The target is an arrestin-like N-terminal domain-containing protein from an unclassified Picosynechococcus, and the sequence used here may be just one domain of it. The binder is a nanobody (VHH), directed at a site that combines highly charged strands with loops bearing both basic and hydrophobic side chains.

Target sequence: MIDLQLEQSQIALSHTLSGEFTWQPDNPDKEPKSAKVSMAWFTEGRGTRDYQTVVSQSIEPERLLKFRQRPFEFQLAVPYDAPLTYNGHMFRLMWEVEVRIVFPGIFRPKEKVTQIIQVVPH

Starting nanobody: EVQLVESGGGLVQPGGSLRLSCAASGRLSSIDSMGWYRQAPGKGRELVAGITIPDGETGYADSVKGRFTISRDNAKNTLYLQMNSLRPEDTAVYYCAFLDKFSDGDLGNNASYWGQGTLVTVSS

None of these nanobodies has been made or assayed; structures and binding outcomes are all computed. Residues are numbered sequentially along each chain, not by an antibody scheme.

The target's strands contribute Lys33, Phe42, Asp50, Tyr51, Glu96, Glu98, Arg100, Lys110 and Lys112 to the site. One loop adds Thr48 and Arg49, and another adds Ile106, Phe107 and Arg108.

In the starting model, the binder's CDR1 makes largely polar contacts: Arg27 pairs with target Asp50, Ser29 hydrogen-bonds to Asp50 and the Tyr51 backbone, and Asp32 pairs with Lys110. From CDR2, Thr52 rests against target Arg108 and Glu57 forms a salt bridge with Lys33. From CDR3, Lys101 pairs with target Glu98, while Phe102 lies against Phe42, Arg49 and Tyr51. In the framework, Glu1 hydrogen-bonds to target Thr48 and Leu47 meets Ile106 and Phe107. Each variant carries one or more binder mutations and is compared with the incumbent, the most favorable design up to that point.

Ser30Thr, in CDR1, is expected to hurt binding. The serine only grazes target Arg49 and Tyr51, and threonine adds a methyl group while keeping the hydroxyl. The variant cannot be placed on the target with confidence, so there are no reliable new contacts to explain the result.

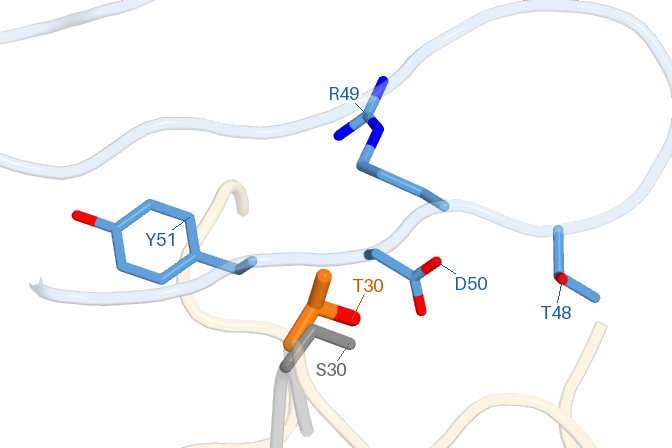
Binder Ser30Thr beside target Thr48, Arg49, Asp50 and Tyr51, with the old side chain in gray, the new one in orange and target residues in blue. Only one of the repeated predictions is pictured each time, with dashes for its possible hydrogen bonds; the text goes by what most predictions agree on, which may be fewer bonds.

Gly59Leu, in CDR2, is a poorer predicted binder. The glycine lies at the fringe of target Ile106, a plausible partner for a hydrophobic side chain, but the leucine variant has no dependable binding pose. There may be too little room for it, although the contacts cannot establish that.

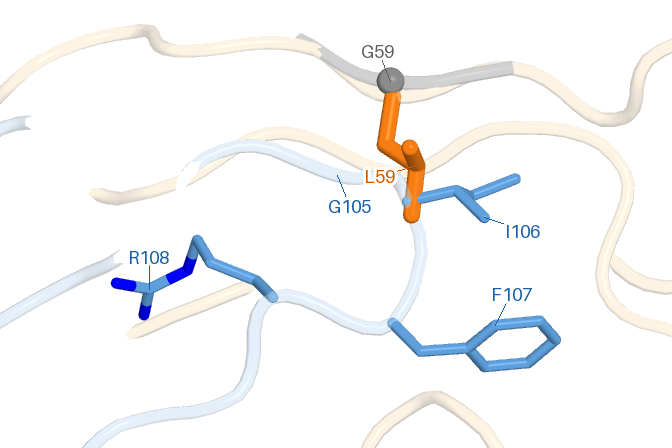
Binder Gly59Leu, overlaid on the earlier design's pose, near target Gly105, Ile106, Phe107 and Arg108.

Glu57Asp, also in CDR2, comes out ahead in the prediction and becomes the incumbent. Both acids lie against target Lys33 and form a salt bridge with it, while the binder's Glu1 gives up its hydrogen bond to Thr48. Aspartate is shorter by a methylene and may hold the same charge pair with less flexibility to lose.

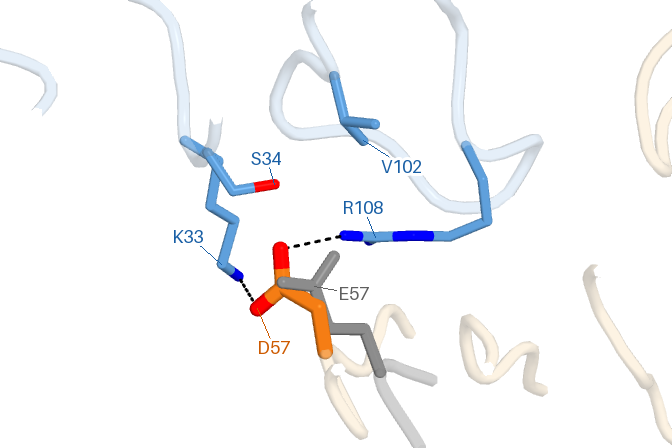
Binder Glu57Asp with target Lys33, Ser34, Val102 and Arg108.

Lys101Arg, in CDR3, is expected to help and is carried forward. In the incumbent, the lysine lies along target Tyr51 and hydrogen-bonds to it, pairs with Glu98, sits near the like-charged Arg100 and hydrogen-bonds through its backbone to Lys112. Arginine keeps all of this. Its flat guanidinium group may fit better between an aromatic ring and a carboxylate, but the contacts themselves do not separate the two residues.

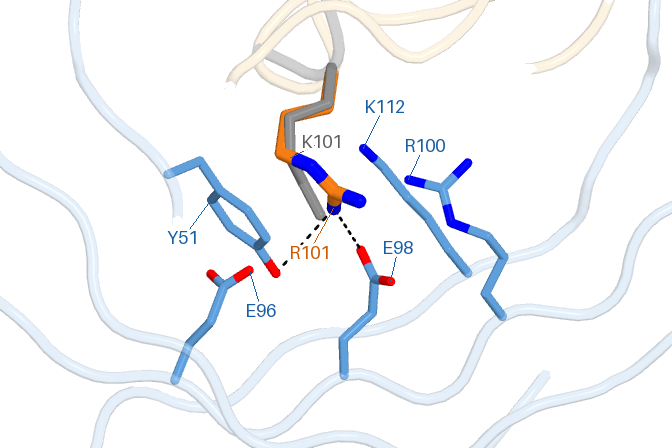
Binder Lys101Arg among target Tyr51, Glu96, Glu98, Arg100 and Lys112.

Asp106Pro, in CDR3, leaves predicted binding about level, and the incumbent stays. Either residue rests against target Phe107, which suggests that this contact needs no charge. Other changes may cancel out. Binder Asp55 gains salt bridges to target Lys33 and Arg108, and Thr52 reaches Ile106. Meanwhile, binder Asp32 loses a salt bridge to Arg100, Leu47 leaves Ile106, and Asp57 no longer lies closely against Lys33.

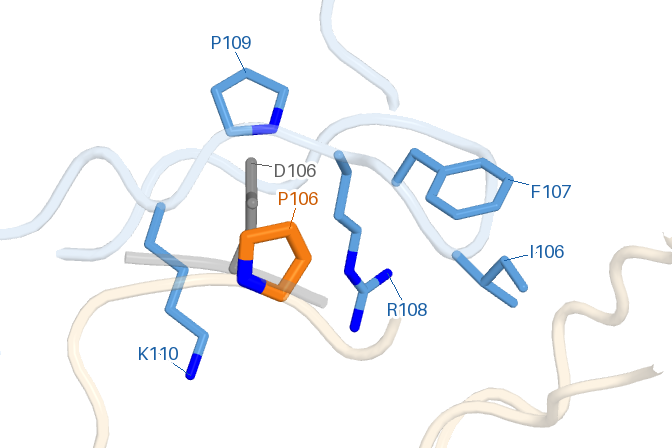
Binder Asp106Pro next to target Ile106, Phe107, Arg108, Pro109 and Lys110.

With Leu107Phe, in CDR3, the design comes out behind in the prediction. The leucine nestles against target Phe107 and Arg108 and shares a main-chain hydrogen bond with Phe107, whereas the new ring finds no lasting partner. Binder Asp57 and Thr58 also lose their bonds to target Arg108, and Asp106 parts from target Phe107, though Asp55 picks up Lys36. The larger, stiffer side chain probably disturbs the fit around this whole target loop.

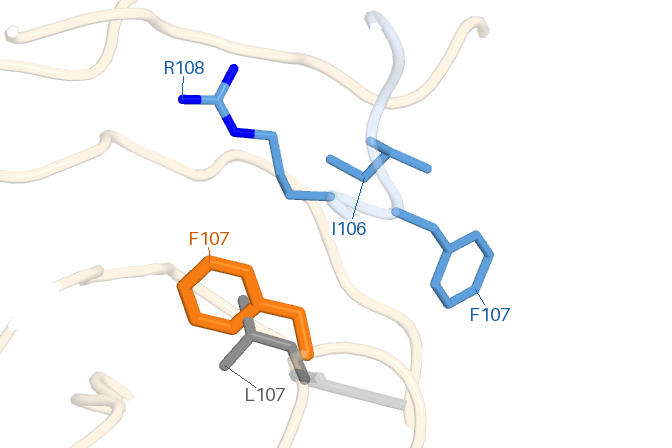
Binder Leu107Phe facing target Ile106, Phe107 and Arg108.

Ser29Tyr, in CDR1, makes a poorer predicted binder. The serine hydrogen-bonds to the backbone of target Tyr51, but the tyrosine only brushes Asp50 and Tyr51. Both side chains carry a hydroxyl, so reach is the likely issue: tyrosine holds it too far out to make the same bond.

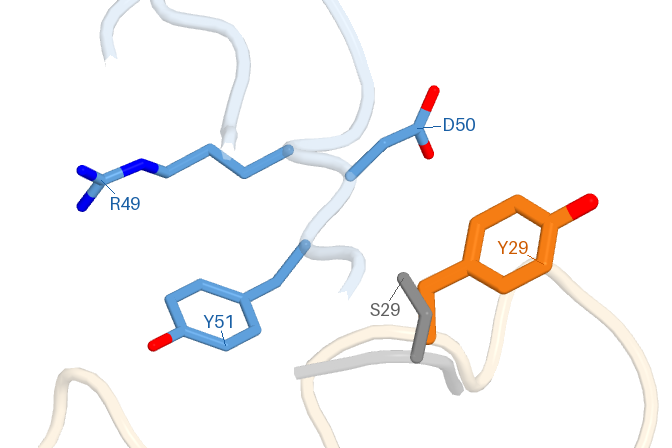
Binder Ser29Tyr alongside target Arg49, Asp50 and Tyr51.

Asp32Ser, in CDR1, is expected to hurt badly. The aspartate bridges target Arg100 and Lys110, while serine keeps no stable contact, and the nanobody shifts on the target. Binder Asp57 and Thr58 let go of target Arg108, and Arg101 loses its backbone bond to Lys112. New salt bridges from binder Asp55 to Lys36 and Arg100 do not compensate. The acid at position 32 appears to anchor the pose as a whole.

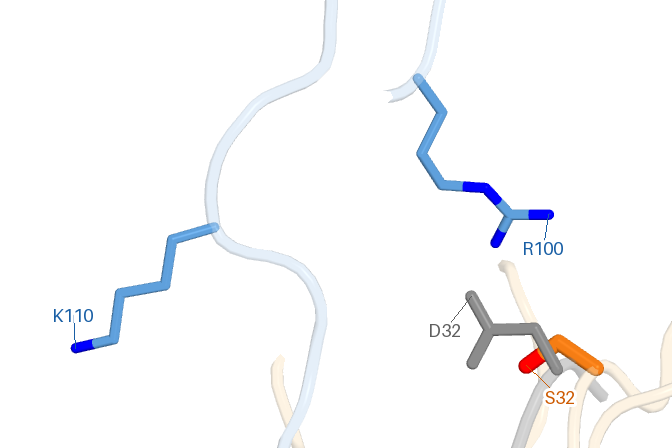
Binder Asp32Ser opposite target Arg100 and Lys110.

Ser30Thr and Asp32Glu in CDR1, combined with Gly50Val in CDR2, give a better predicted binder, and all three enter the incumbent. Thr30 settles against target Arg49, which serine only skimmed. Glu32 keeps the salt bridges to Arg100 and Lys110 with a longer side chain, and Val50 makes a hydrophobic contact with Ile106 where glycine hardly reached. Binder Asp57 loosens against Lys33, Gly105 loses a backbone bond to Lys110, and Asp106 leaves target Phe107. This variant cannot assign the gain to any one mutation, but it shows that a substitution unfavorable alone, Ser30Thr, can be part of a favorable set.

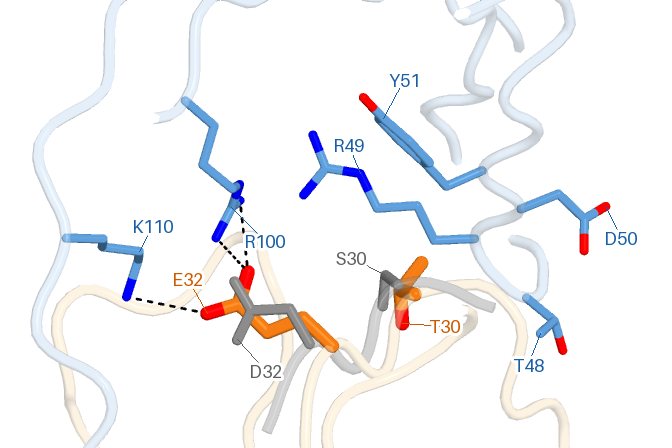
Binder Asp32Glu and Ser30Thr with target Thr48, Arg49, Asp50, Tyr51, Arg100 and Lys110.

Thr58Asp, in CDR2, makes little difference to the prediction and is not kept. Position 58 hydrogen-bonds to target Arg108 through its backbone, which either residue can do. The added acid forms no salt bridge with that arginine, and a new contact between it and binder Val50 brings no clear benefit.

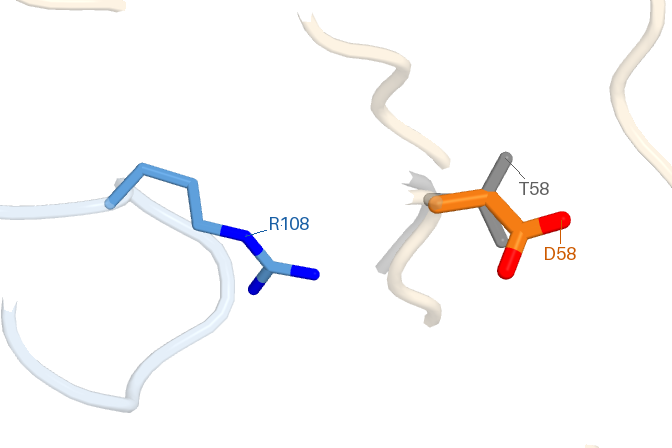
Binder Thr58Asp near target Arg108.

Gly108Arg, in CDR3, comes out ahead in the prediction and joins the incumbent. The glycine scarcely meets target Phe107, whereas the arginine lies against it, and binder Val50 also gains contact with the target's own Arg108. An arginine can cover an aromatic ring with its aliphatic stem or its guanidinium group, which may account for the improvement.

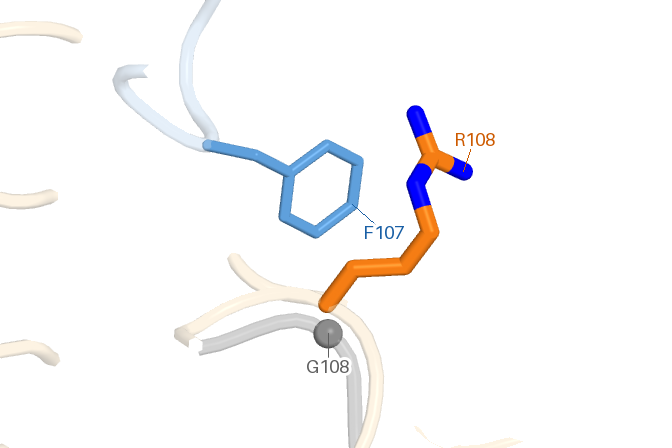
Binder Gly108Arg beside target Phe107.

Phe102Gly, Leu107Ile and Arg108Lys, made together in CDR3, yield a far poorer predicted binder. The phenylalanine spans target Phe42, Arg49 and Tyr51, and glycine retains only a glancing contact with Arg49. Ile107 largely withdraws from target Phe107, although Lys108 still rests on it. Binder Ser29 loses its bond to the Tyr51 backbone and Val50 leaves target Arg108, while Thr30 moves against Tyr51. Removing the ring is a likely cause, but the mutations are not tested separately here.

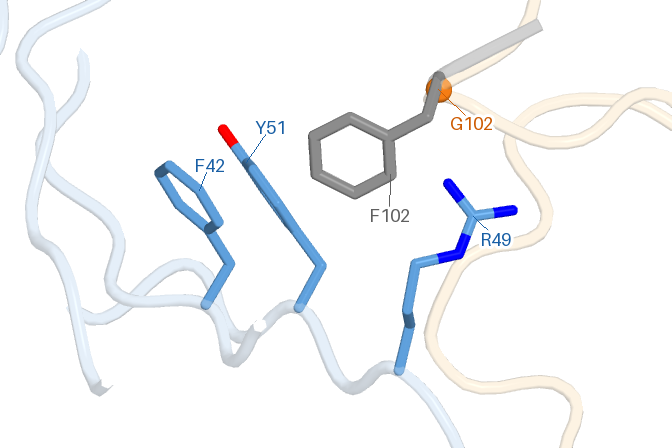
Binder Phe102Gly with target Phe42, Arg49 and Tyr51.

Phe102Val alone falls far behind in the prediction. Valine still touches target Arg49 but reaches neither Phe42 nor Tyr51, and binder Thr30 loses its contact with Arg49. Hydrophobic character is apparently not enough at this position. Both smaller replacements point to a need for a side chain large enough to meet the target's aromatic rings.

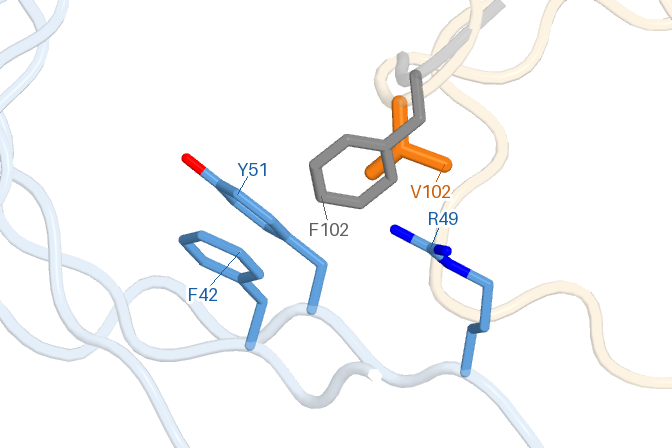
Binder Phe102Val facing target Phe42, Arg49 and Tyr51.

Thr30Ser, a return to the starting residue in CDR1, is about even with the incumbent in the prediction, so threonine stays. The threonine sits against target Arg49 and Asp50, while serine makes only faint contact with Arg49 and Tyr51. That extra packing seems worth little, suggesting that the earlier triple mutant owes its gain more to Glu32, Val50 or both.

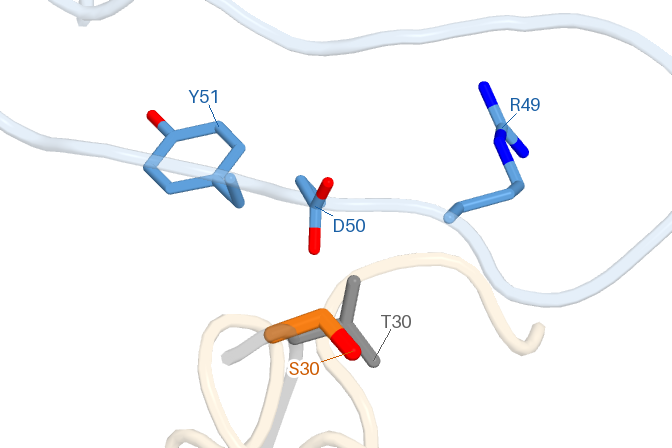
Binder Thr30Ser next to target Arg49, Asp50 and Tyr51.

Ser33Glu, in CDR1, is expected to hurt binding severely. The serine has no persistent target contact, while the glutamate forms a salt bridge with Lys110, and binder Asp55 gains another with Lys36. These contacts do not explain the drop. One possibility is that an acid directly beside binder Glu32, which already pairs with Lys110, costs more in repulsion and lost hydration than it returns.

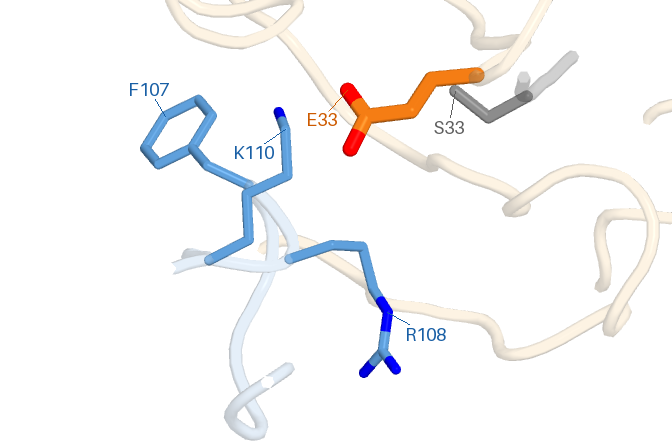
Binder Ser33Glu near target Phe107, Arg108 and Lys110.

Val50Thr and Thr52Val in CDR2, together with Arg101Ile in CDR3, make a much poorer predicted binder. Thr50 stays against target Ile106 and hydrogen-bonds to its backbone, but loses contact with target Arg108, which Val52 touches just as threonine did. Ile101 still lies on Tyr51, yet gives up both the hydrogen bond to it and the salt bridge to Glu98. Binder Ser29 also loses its bond to the Tyr51 backbone, and Leu107 parts from target Phe107. The lost polar bonds at position 101 are plausible culprits, though the CDR2 mutations may contribute.

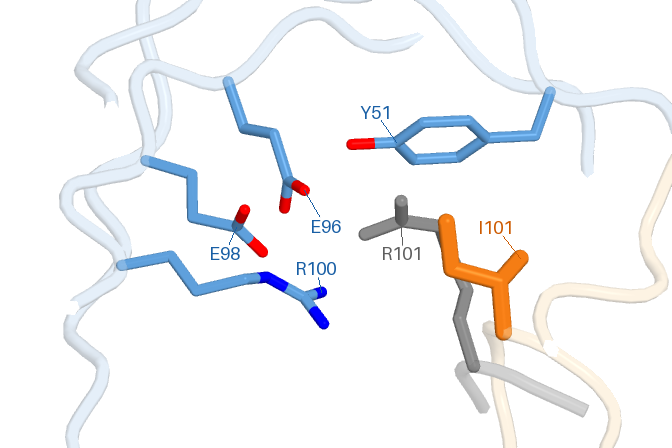
Binder Arg101Ile among target Tyr51, Glu96, Glu98 and Arg100.

Arg101Val by itself comes out far behind in the prediction. Like isoleucine, valine keeps contact with target Tyr51 but can neither hydrogen-bond to it through its side chain nor pair with Glu98. Removing the positive charge from beside target Arg100 does not make up for this. Taken with the lysine and isoleucine results, this suggests that the position needs a long, basic side chain.

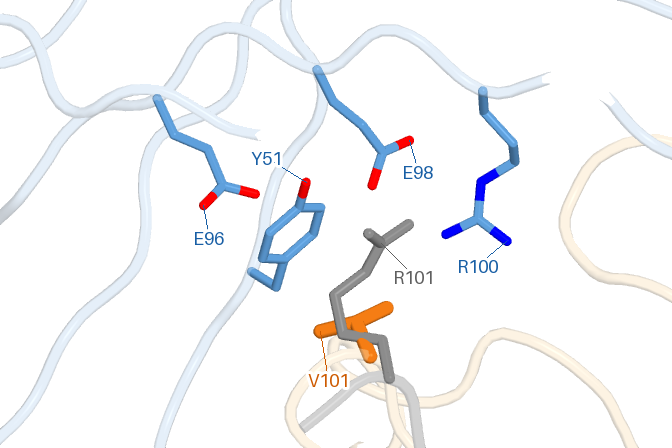
Binder Arg101Val with target Tyr51, Glu96, Glu98 and Arg100.

The best design overall is the incumbent carrying Ser30Thr, Asp32Glu, Gly50Val, Glu57Asp, Lys101Arg and Gly108Arg. It is a far better predicted binder than the starting nanobody, and its interface is modelled with confidence.

Final nanobody: EVQLVESGGGLVQPGGSLRLSCAASGRLSTIESMGWYRQAPGKGRELVAVITIPDGDTGYADSVKGRFTISRDNAKNTLYLQMNSLRPEDTAVYYCAFLDRFSDGDLRNNASYWGQGTLVTVSS

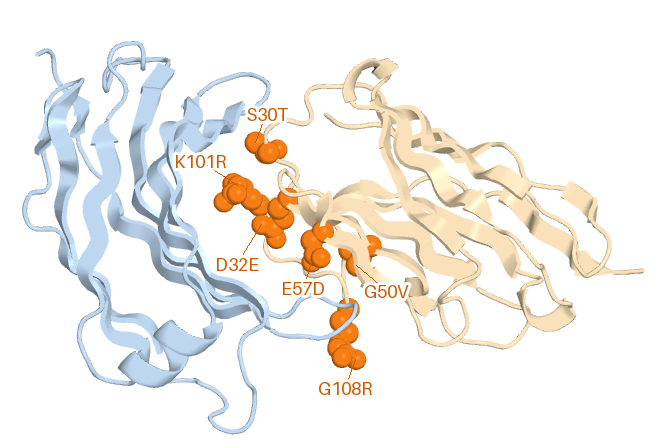
The whole final complex, with the target in pale blue, the binder in pale orange and side chains that differ from the start as orange spheres.

Against this target, the predictions most strongly favor an acid at binder position 32 to bridge target Arg100 and Lys110, arginine at 101 to engage Glu98 and Tyr51, and phenylalanine at 102 to span Phe42, Arg49 and Tyr51. Around these, they favor a small hydrogen-bonding serine at 29 for the Tyr51 backbone and a short acid at 57, which in the final model pairs with target Lys33 and Arg108. The target's Ile106–Phe107 loop is best covered by binder Leu107 and Arg108, with Leu47 and Val50 also in contact. Binder positions 58 and 106 tolerate the substitutions tried, and position 30 takes serine or threonine in the final background.

The predictions disfavor removing the charge at binder position 32 or 101, shrinking Phe102, adding bulk at 29, 59 or 107, and placing another acid at 33. On this highly charged surface, an extra salt bridge does not by itself signal better predicted binding; the favored changes mostly refine existing charge pairs or add packing against the hydrophobic loop.